# Mutating a nanobody against peptidoglycan-associated lipoprotein Pal

The target was the bacterial peptidoglycan-associated lipoprotein Pal: MGDAFFDLDRSDIRDDAKAAVQKDADWLKRWTSTKVMIEGHCDERGTAEYNLALGERRAQAVRDYLVSLGVAAARVQTVSKGKEQPFCDDKNESCWQQNRRGHFVITAK

The starting nanobody, numbered sequentially rather than by an antibody scheme, was: DVQLVESGGGLVQPGGSLRLSCAASESYIIGYAMAWYRQGPGEQRELVAVITSTGKTGYADSVKGRFTISRDNAKNMVYLLMSNLRPEDTAVYYCNRFDEGPWGQGTQVTVSS

Predicted structure:
Amino acid sequence: MGDAFFDLDRSDIRDDAKAAVQKDADWLKRWTSTKVMIEGHCDERGTAEYNLALGERRAQAVRDYLVSLGVAAARVQTVSKGKEQPFCDDKNESCWQQNRRGHFVITAK
Amino acid sequence: DVQLVESGGGLVQPGGSLRLSCAASESYIIGYAMAWYRQGPGEQRELVAVITSTGKTGYADSVKGRFTISRDNAKNMVYLLMSNLRPEDTAVYYCNRFDEGPWGQGTQVTVSS
């Protein structure tokens, strides 16, 4: 399952993320009993409350795109992690890009 | 038509409490992160509190421990319980979906002795 990456302060789905989510959707349609949690993540910049809400917007954007590709909404849950669970702790763009993502977690087989 | 109506503001003494209400149009808040903002005289509007569609909350440092955001999706209501109010909390308070407009009229909170 590939993750969907975002630009700073954005929750719109980038073209590269559309391709990644299409592959994820194909996998979910093949394995029809599976369910997924989409975790919305942000980089460290900005306040915690801002990033809590932004993370939710990111997770919902990914979920909505999955649904548009034919994945049943009941199979997809969302949660915001804000900036509280970073993938990378360095203070540079390469690291910040890693933190700006919708992260797929399989929650049922 | 009007999507949100804020109410519950008023004049209160320092240390006092108020509960703000945000009455939304049918289905306006379901599935959305909701936020309270405030704007003091001559200031920019600032984010005060957020509640996600799943009920997780976040607060600006200046109000943490004193303010509580909540929502009632069945009634299309969002609330801000403000306690231990300070003169610095004086502002017009606005409710909306996170990072969206348009803005309602807001509700004035004035903290003065």

All structures and binding outcomes described here were computed, and none was measured.

## 1. V50A+F98A

The V50A+F98A mutant was predicted to bind Pal far less tightly than the starting design. The binder's Val50, in CDR2, had rested against Pal's Glu49 and Ala53. Its Phe98, in CDR3, had covered Pal's Tyr50, Ala53, Leu54 and Arg57, with a backbone hydrogen bond to Arg57.

With both cut back to alanine, the binder could not be placed reliably. Losing so much nonpolar surface against Pal's helix was the likely cause, though the two mutations could not be weighed separately. The starting design remained the template.

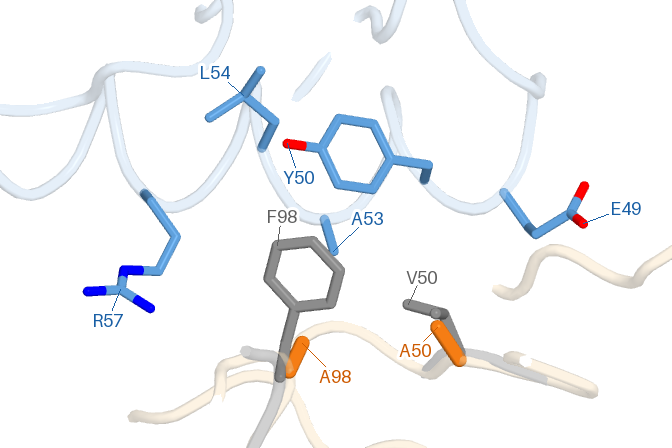
V50A+F98A laid onto the template's pose, with old side chains in gray, new ones in orange, and Pal's Glu49, Tyr50, Ala53, Leu54 and Arg57 in blue. In every panel, a dashed line is a polar contact in that particular model; a bond that most other predictions lack is treated as absent in the text.

## 2. Y59H

Bearing Y59H, the binder was predicted to bind more strongly. This CDR2 residue only grazed Pal's Glu49, whether as tyrosine or as the smaller histidine, and the binder's neighboring Ala60 lost its backbone hydrogen bond to Glu49. The contacts therefore did not explain the gain. Y59H was carried into the template.

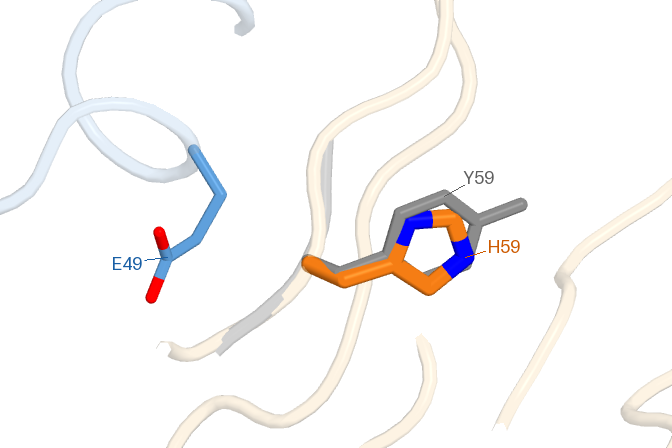
Y59H beside Pal's Glu49.

## 3. H59F

For H59F, the prediction was reduced binding. Phenylalanine brushed Pal's Glu49 as lightly as histidine had. A large ring without histidine's polar nitrogens may be less suited to the edge of the interface, although no change in contacts showed this. The template kept His59.

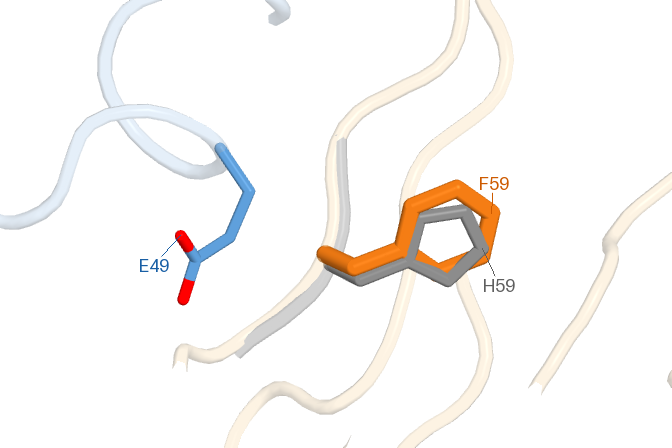
H59F beside Pal's Glu49.

## 4. I30S+T54Y

With I30S+T54Y, predicted binding improved. Binder position 30, in CDR1, made no lasting contact with Pal before or after. In CDR2, Thr54 had only skimmed Pal's Glu56, whereas Tyr54 lay against Glu56 and Val79 and hydrogen-bonded to the backbone of Ser80, reaching from Pal's helix to its strand.

Elsewhere, the binder's Glu100 gained a salt bridge with Pal's Arg57, while the binder's Lys56 gave up its own bond to the Ser80 backbone. Tyrosine's reach offered a plausible explanation, but neither mutation was tested alone. Both entered the template.

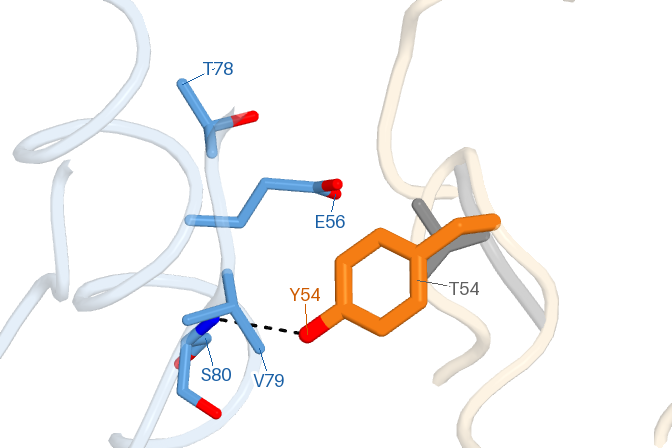
T54Y with Pal's Glu56, Thr78, Val79 and Ser80.

## 5. T52S+Y54D

The T52S+Y54D mutant was computed to bind far less tightly than the template, and it had no dependable bound structure. The binder's Thr52, in CDR2, had sat against Pal's Leu52 and Glu56, and serine removed its methyl group. Aspartate at binder position 54 replaced the ring that reached Pal's strand with a short, negative side chain near the acidic Glu56. Either change could have hurt, and neither was kept.

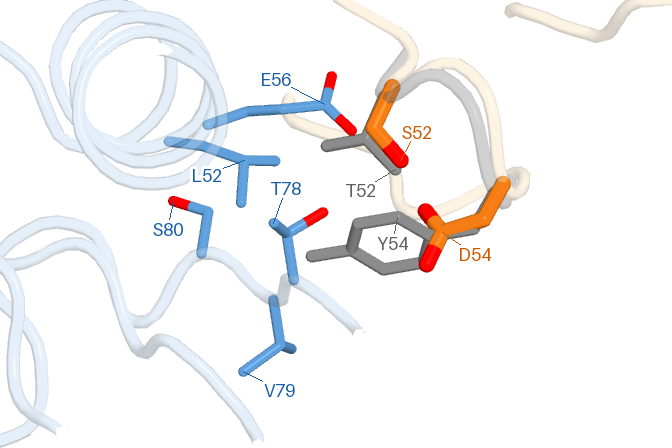
T52S+Y54D laid onto the template's pose, with Pal's Leu52, Glu56, Val79 and Ser80.

## 6. F98L

Carrying F98L, the binder was expected to bind much less strongly. Phe98 had spanned Pal's Tyr50, Ala53, Leu54 and Arg57, and the leucine mutant could not be positioned with confidence. Since leucine is also hydrophobic, the result suggested that this patch needs the breadth and flatness of an aromatic ring. Phe98 stayed.

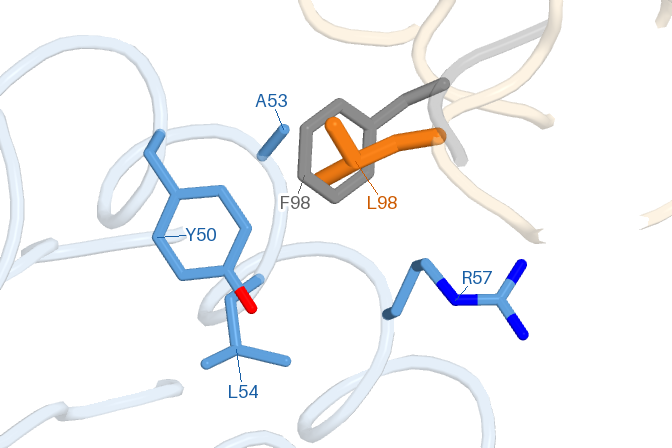
F98L with Pal's Tyr50, Ala53, Leu54 and Arg57.

## 7. Y54F+G58S

The prediction for Y54F+G58S was sharply reduced binding. Lacking the hydroxyl, the binder's Phe54 lost the hydrogen bond to Pal's Ser80 and the packing against Val79, and only grazed Glu56 and Thr78. Also in CDR2, Gly58 had hardly met Pal's Glu49 and Leu52, while Ser58 pressed on both and bonded to the Glu49 backbone.

The binder's Ala33 and Lys56 picked up hydrogen bonds to Pal's Glu56 and Ser80, respectively, but its Phe98 lost contact with Pal's Leu54. The new bonds apparently did not make up for the losses. Which mutation was responsible stayed unclear, and both were dropped.

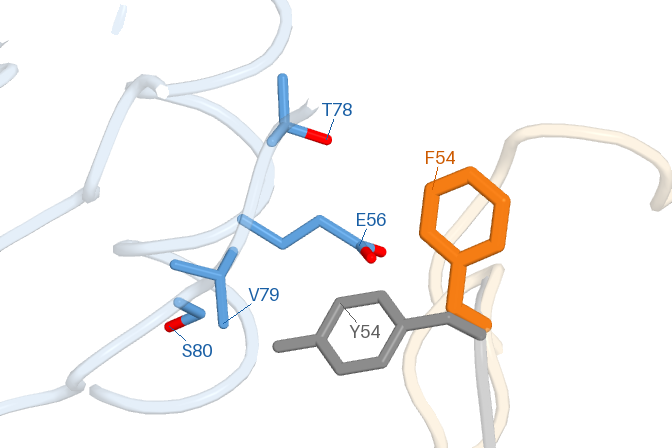
Y54F with Pal's Glu56, Thr78, Val79 and Ser80.

## 8. K56R+E100D

With K56R+E100D, modelled binding worsened. In CDR2, Arg56 kept lysine's contact with Pal's Leu52 and added a salt bridge to Pal's Glu84, and the binder's Ala33 gained a backbone hydrogen bond to Pal's Glu56. In CDR3, however, Asp100 lost glutamate's salt bridge to Pal's Arg57. Aspartate has the same charge but is one carbon shorter, so it probably could not reach. The template was unchanged.

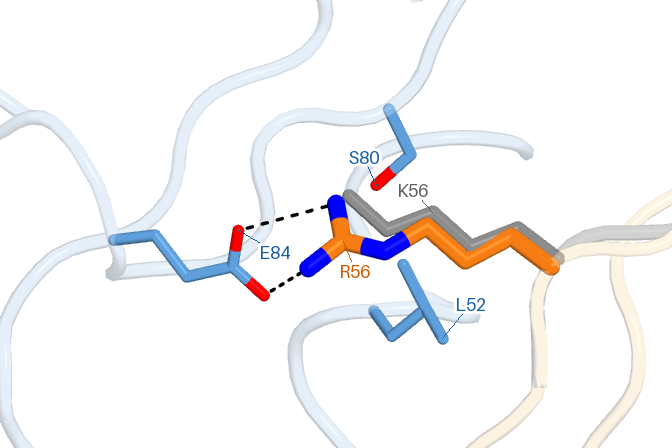
K56R with Pal's Leu52, Ser80 and Glu84.

## 9. Y54R

The Y54R mutant was predicted to bind far less tightly than the template. Arginine found a hydrogen bond to the backbone of Pal's Thr78, but gave up tyrosine's packing against Glu56 and Val79 and its bond to Ser80. A long, flexible, charged chain seemed a poor substitute for a rigid ring with a hydroxyl at its tip. Tyr54 stayed.

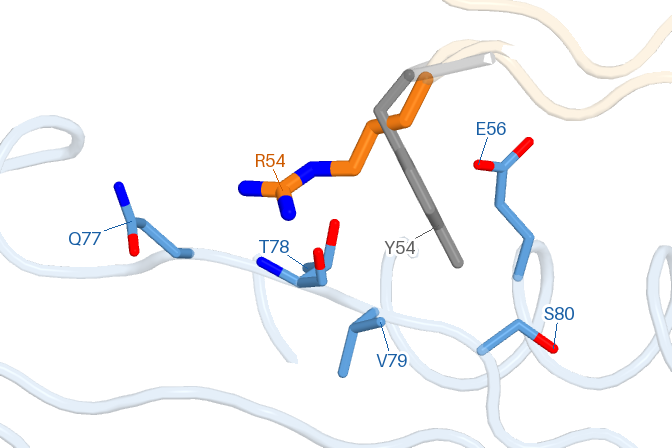
Y54R with Pal's Glu56 and Gln77 through Ser80.

## 10. T52L

Bearing T52L, the binder was computed to bind more strongly. Like threonine, the new leucine touched Pal's Leu52 and Glu56, and it also reached Pal's Ala53. The binder's Tyr54 no longer leaned on Glu56, but kept its hold on the strand. A larger aliphatic side chain probably fitted this nonpolar stretch of helix more fully. T52L joined the template.

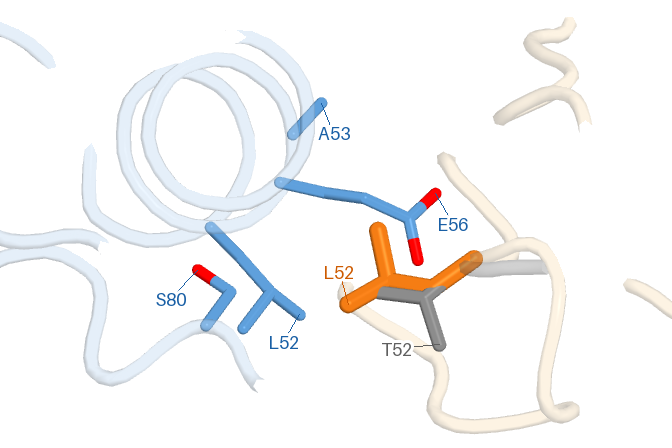
T52L with Pal's Leu52, Ala53, Glu56 and Ser80.

## 11. F98D

For F98D, the prediction was greatly reduced binding, and no trustworthy complex emerged. Aspartate might in principle pair with Pal's Arg57, but it could not replace a ring lying across Pal's Tyr50, Ala53 and Leu54. Burying a charge on that largely nonpolar surface was probably costly too. The template kept Phe98.

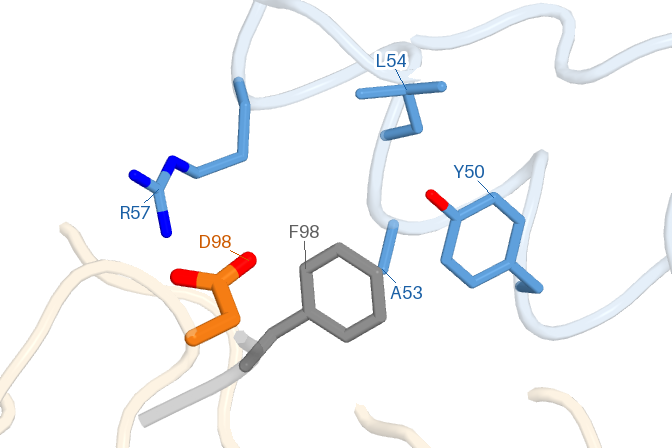
F98D laid onto the template's pose, with Pal's Tyr50, Ala53, Leu54 and Arg57.

## 12. S53Y

With S53Y, predicted binding worsened. The binder's Ser53, in CDR2, had hydrogen-bonded to Pal's Glu56 through both backbone and side chain. Tyrosine traded those bonds for packing against Glu56 and a bond to Pal's Thr78.

The binder's Tyr54 gained a hydrogen bond to Glu56, but its Leu52 lost contact with Pal's Ala53, and its Glu100 lost the bridge to Pal's Arg57. The bulky ring may have shifted how the binder sat. Ser53 was retained.

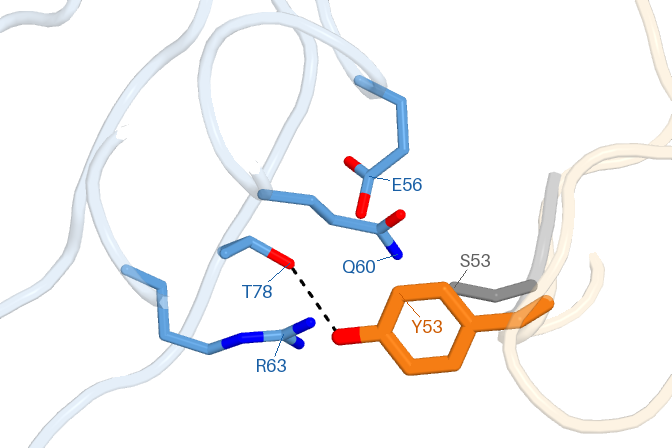
S53Y with Pal's Glu56, Gln60, Arg63 and Thr78.

## 13. H59N

The H59N mutant was expected to bind about as tightly as the template. Asparagine, like histidine, made only glancing contact with Pal's Glu49. Taken with the tyrosine and phenylalanine results, this suggested that the position prefers a smaller, polar side chain and does not need a ring. His59 stayed.

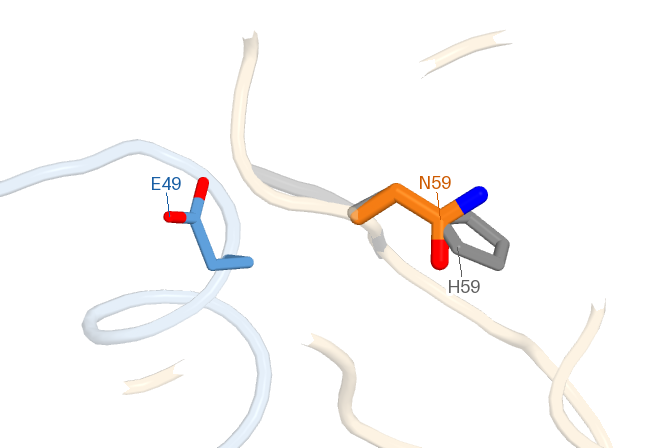
H59N beside Pal's Glu49.

## 14. K56R

Carrying K56R alone, the binder had roughly unchanged predicted strength. Arginine again lay against Pal's Leu52 and formed a salt bridge with Pal's Glu84. The bridge brought no clear benefit, perhaps because both charges had to give up water to pair.

This pointed to E100D as the likelier cause of the loss in mutant 8, although the template had since gained T52L. The binder kept Lys56.

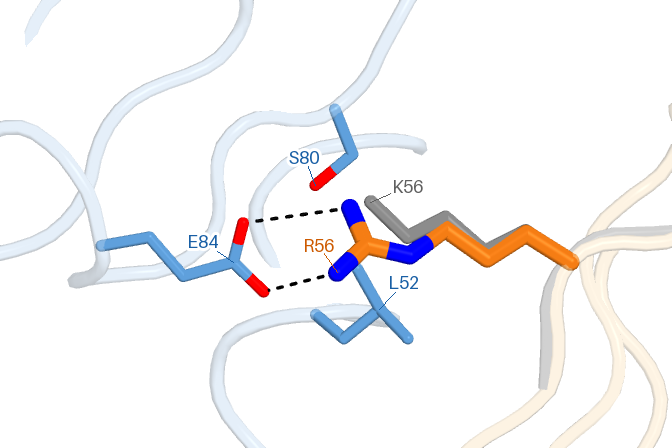
K56R near Pal's Leu52, Ser80 and Glu84.

## 15. L52H+E100W

The prediction for L52H+E100W was a steep drop in binding, with no reliable placement on Pal. Histidine put a polar ring where the binder's leucine had met Pal's Leu52, Ala53 and Glu56. Tryptophan removed the negative charge that had paired with Pal's Arg57. This mutant alone could not distinguish the two effects, and it was set aside.

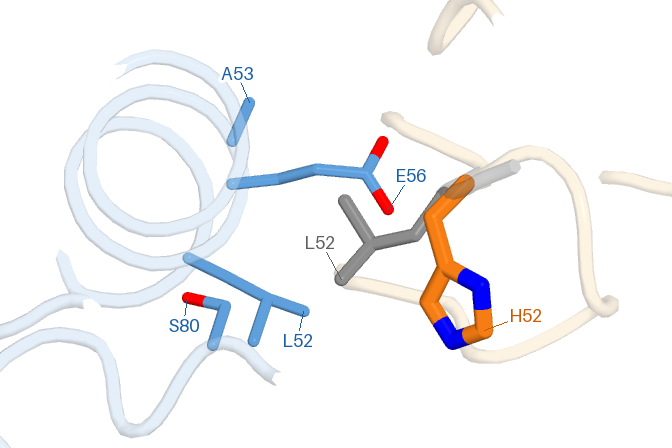
L52H from the double mutant, laid onto the template's pose, with Pal's Leu52, Ala53, Glu56 and Ser80.

## 16. L52H

With L52H by itself, computed binding worsened greatly, and again no convincing complex formed. Histidine's rigid, polar ring presumably fitted poorly against Pal's Leu52 and Ala53, where leucine had packed. This mutation was enough to account for the previous result, which left the effect of E100W unknown. The template kept its leucine.

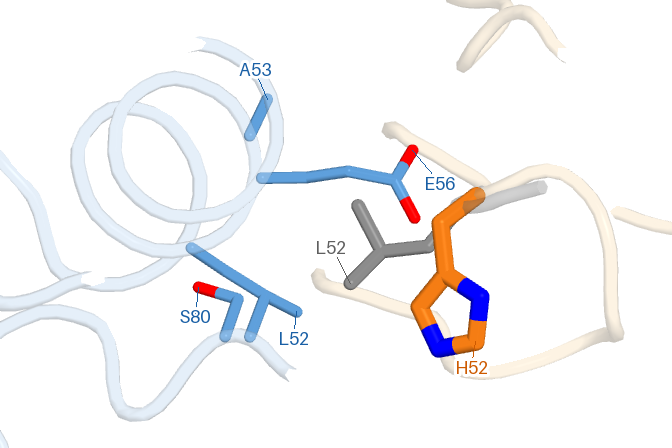
L52H alone, laid onto the template's pose, with Pal's Leu52, Ala53, Glu56 and Ser80.

## 17. F98W

The F98W mutant was predicted to bind about as tightly as the template. Tryptophan covered the same Pal residues, Tyr50, Ala53, Leu54 and Arg57, and preserved the backbone hydrogen bond to Arg57. Set against leucine and aspartate, it supported the idea that an aromatic face matters here, though a larger one added no clear advantage. Phe98 stayed.

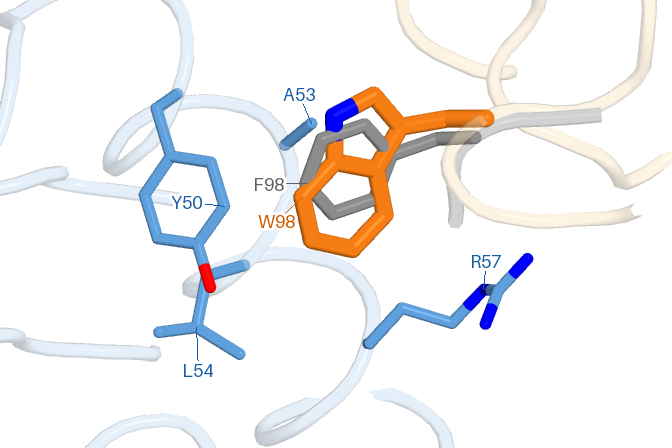
F98W with Pal's Tyr50, Ala53, Leu54 and Arg57.

## 18. S53H+G58V

Bearing S53H+G58V, the binder was expected to bind much less strongly, and its position on Pal became uncertain. Histidine removed the small hydroxyl side chain that had bonded to Pal's Glu56. Valine added a branched group where glycine had just skirted Pal's Glu49 and Leu52. Crowding at either site was plausible, and neither mutation was kept.

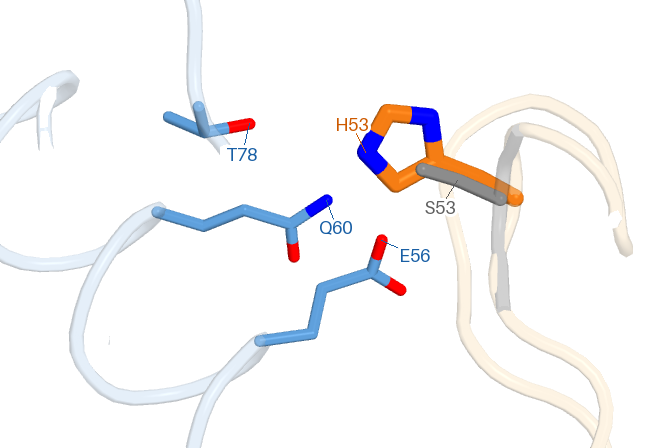
S53H laid onto the template's pose, with Pal's Glu56, Gln60 and Thr78.

## 19. Y54P

For Y54P, the prediction was reduced binding. Proline only brushed Pal's Glu56, losing tyrosine's contact with Val79 and its hydrogen bond to the Ser80 backbone. It was probably too short to reach the strand, though the contacts did not explain why it cost less than arginine had. Tyr54 stayed.

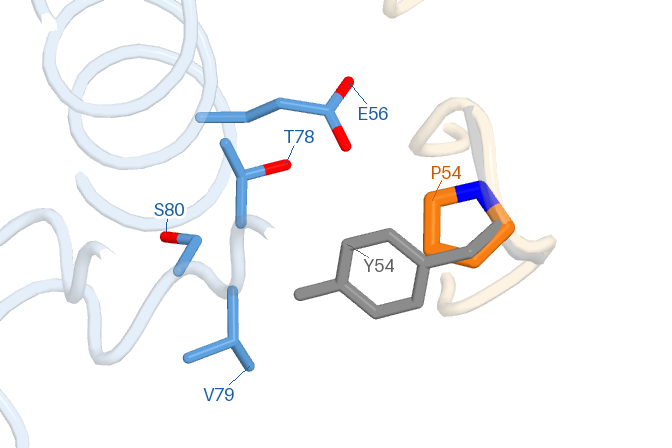
Y54P with Pal's Glu56, Thr78, Val79 and Ser80.

## What Pal wants from a binder

The best design was mutant 10, which carried I30S+T52L+T54Y+Y59H. It was predicted to bind far better than the starting nanobody, with a confidently modelled interface.

Its sequence was: DVQLVESGGGLVQPGGSLRLSCAASESYISGYAMAWYRQGPGEQRELVAVILSYGKTGHADSVKGRFTISRDNAKNMVYLLMSNLRPEDTAVYYCNRFDEGPWGQGTQVTVSS

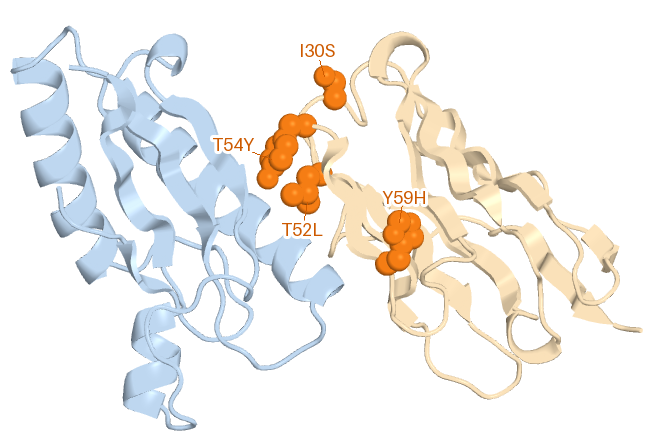
The final complex, with Pal in pale blue, the binder in pale orange, and side chains that differ from the start as orange spheres.

The predictions favor nonpolar cover over Pal's helix from Glu49 to Arg57. That means an aromatic ring, phenylalanine or tryptophan, at binder position 98 and leucine at position 52. The binder's Leu47 and Val50 pack alongside, though neither was tested alone.

Around this core, they favor polar groups with suitable reach. Tyrosine at binder position 54 extends to Val79 and Ser80 on Pal's strand, a small serine at 53 bonds to Pal's Glu56, and glutamate at 100 appears useful for pairing with Pal's Arg57. Binder position 59 accepts histidine or asparagine, and 56 accepts lysine or arginine.

The predictions disfavor losing the binder's ring at 98, replacing its tyrosine at 54, putting histidine at 52 or adding bulk at 53. Glycine is the cautious choice at 58, where replacements appeared only in double mutants that fared poorly. An extra hydrogen bond or salt bridge is no guarantee of better predicted binding, especially if existing packing is lost along the way.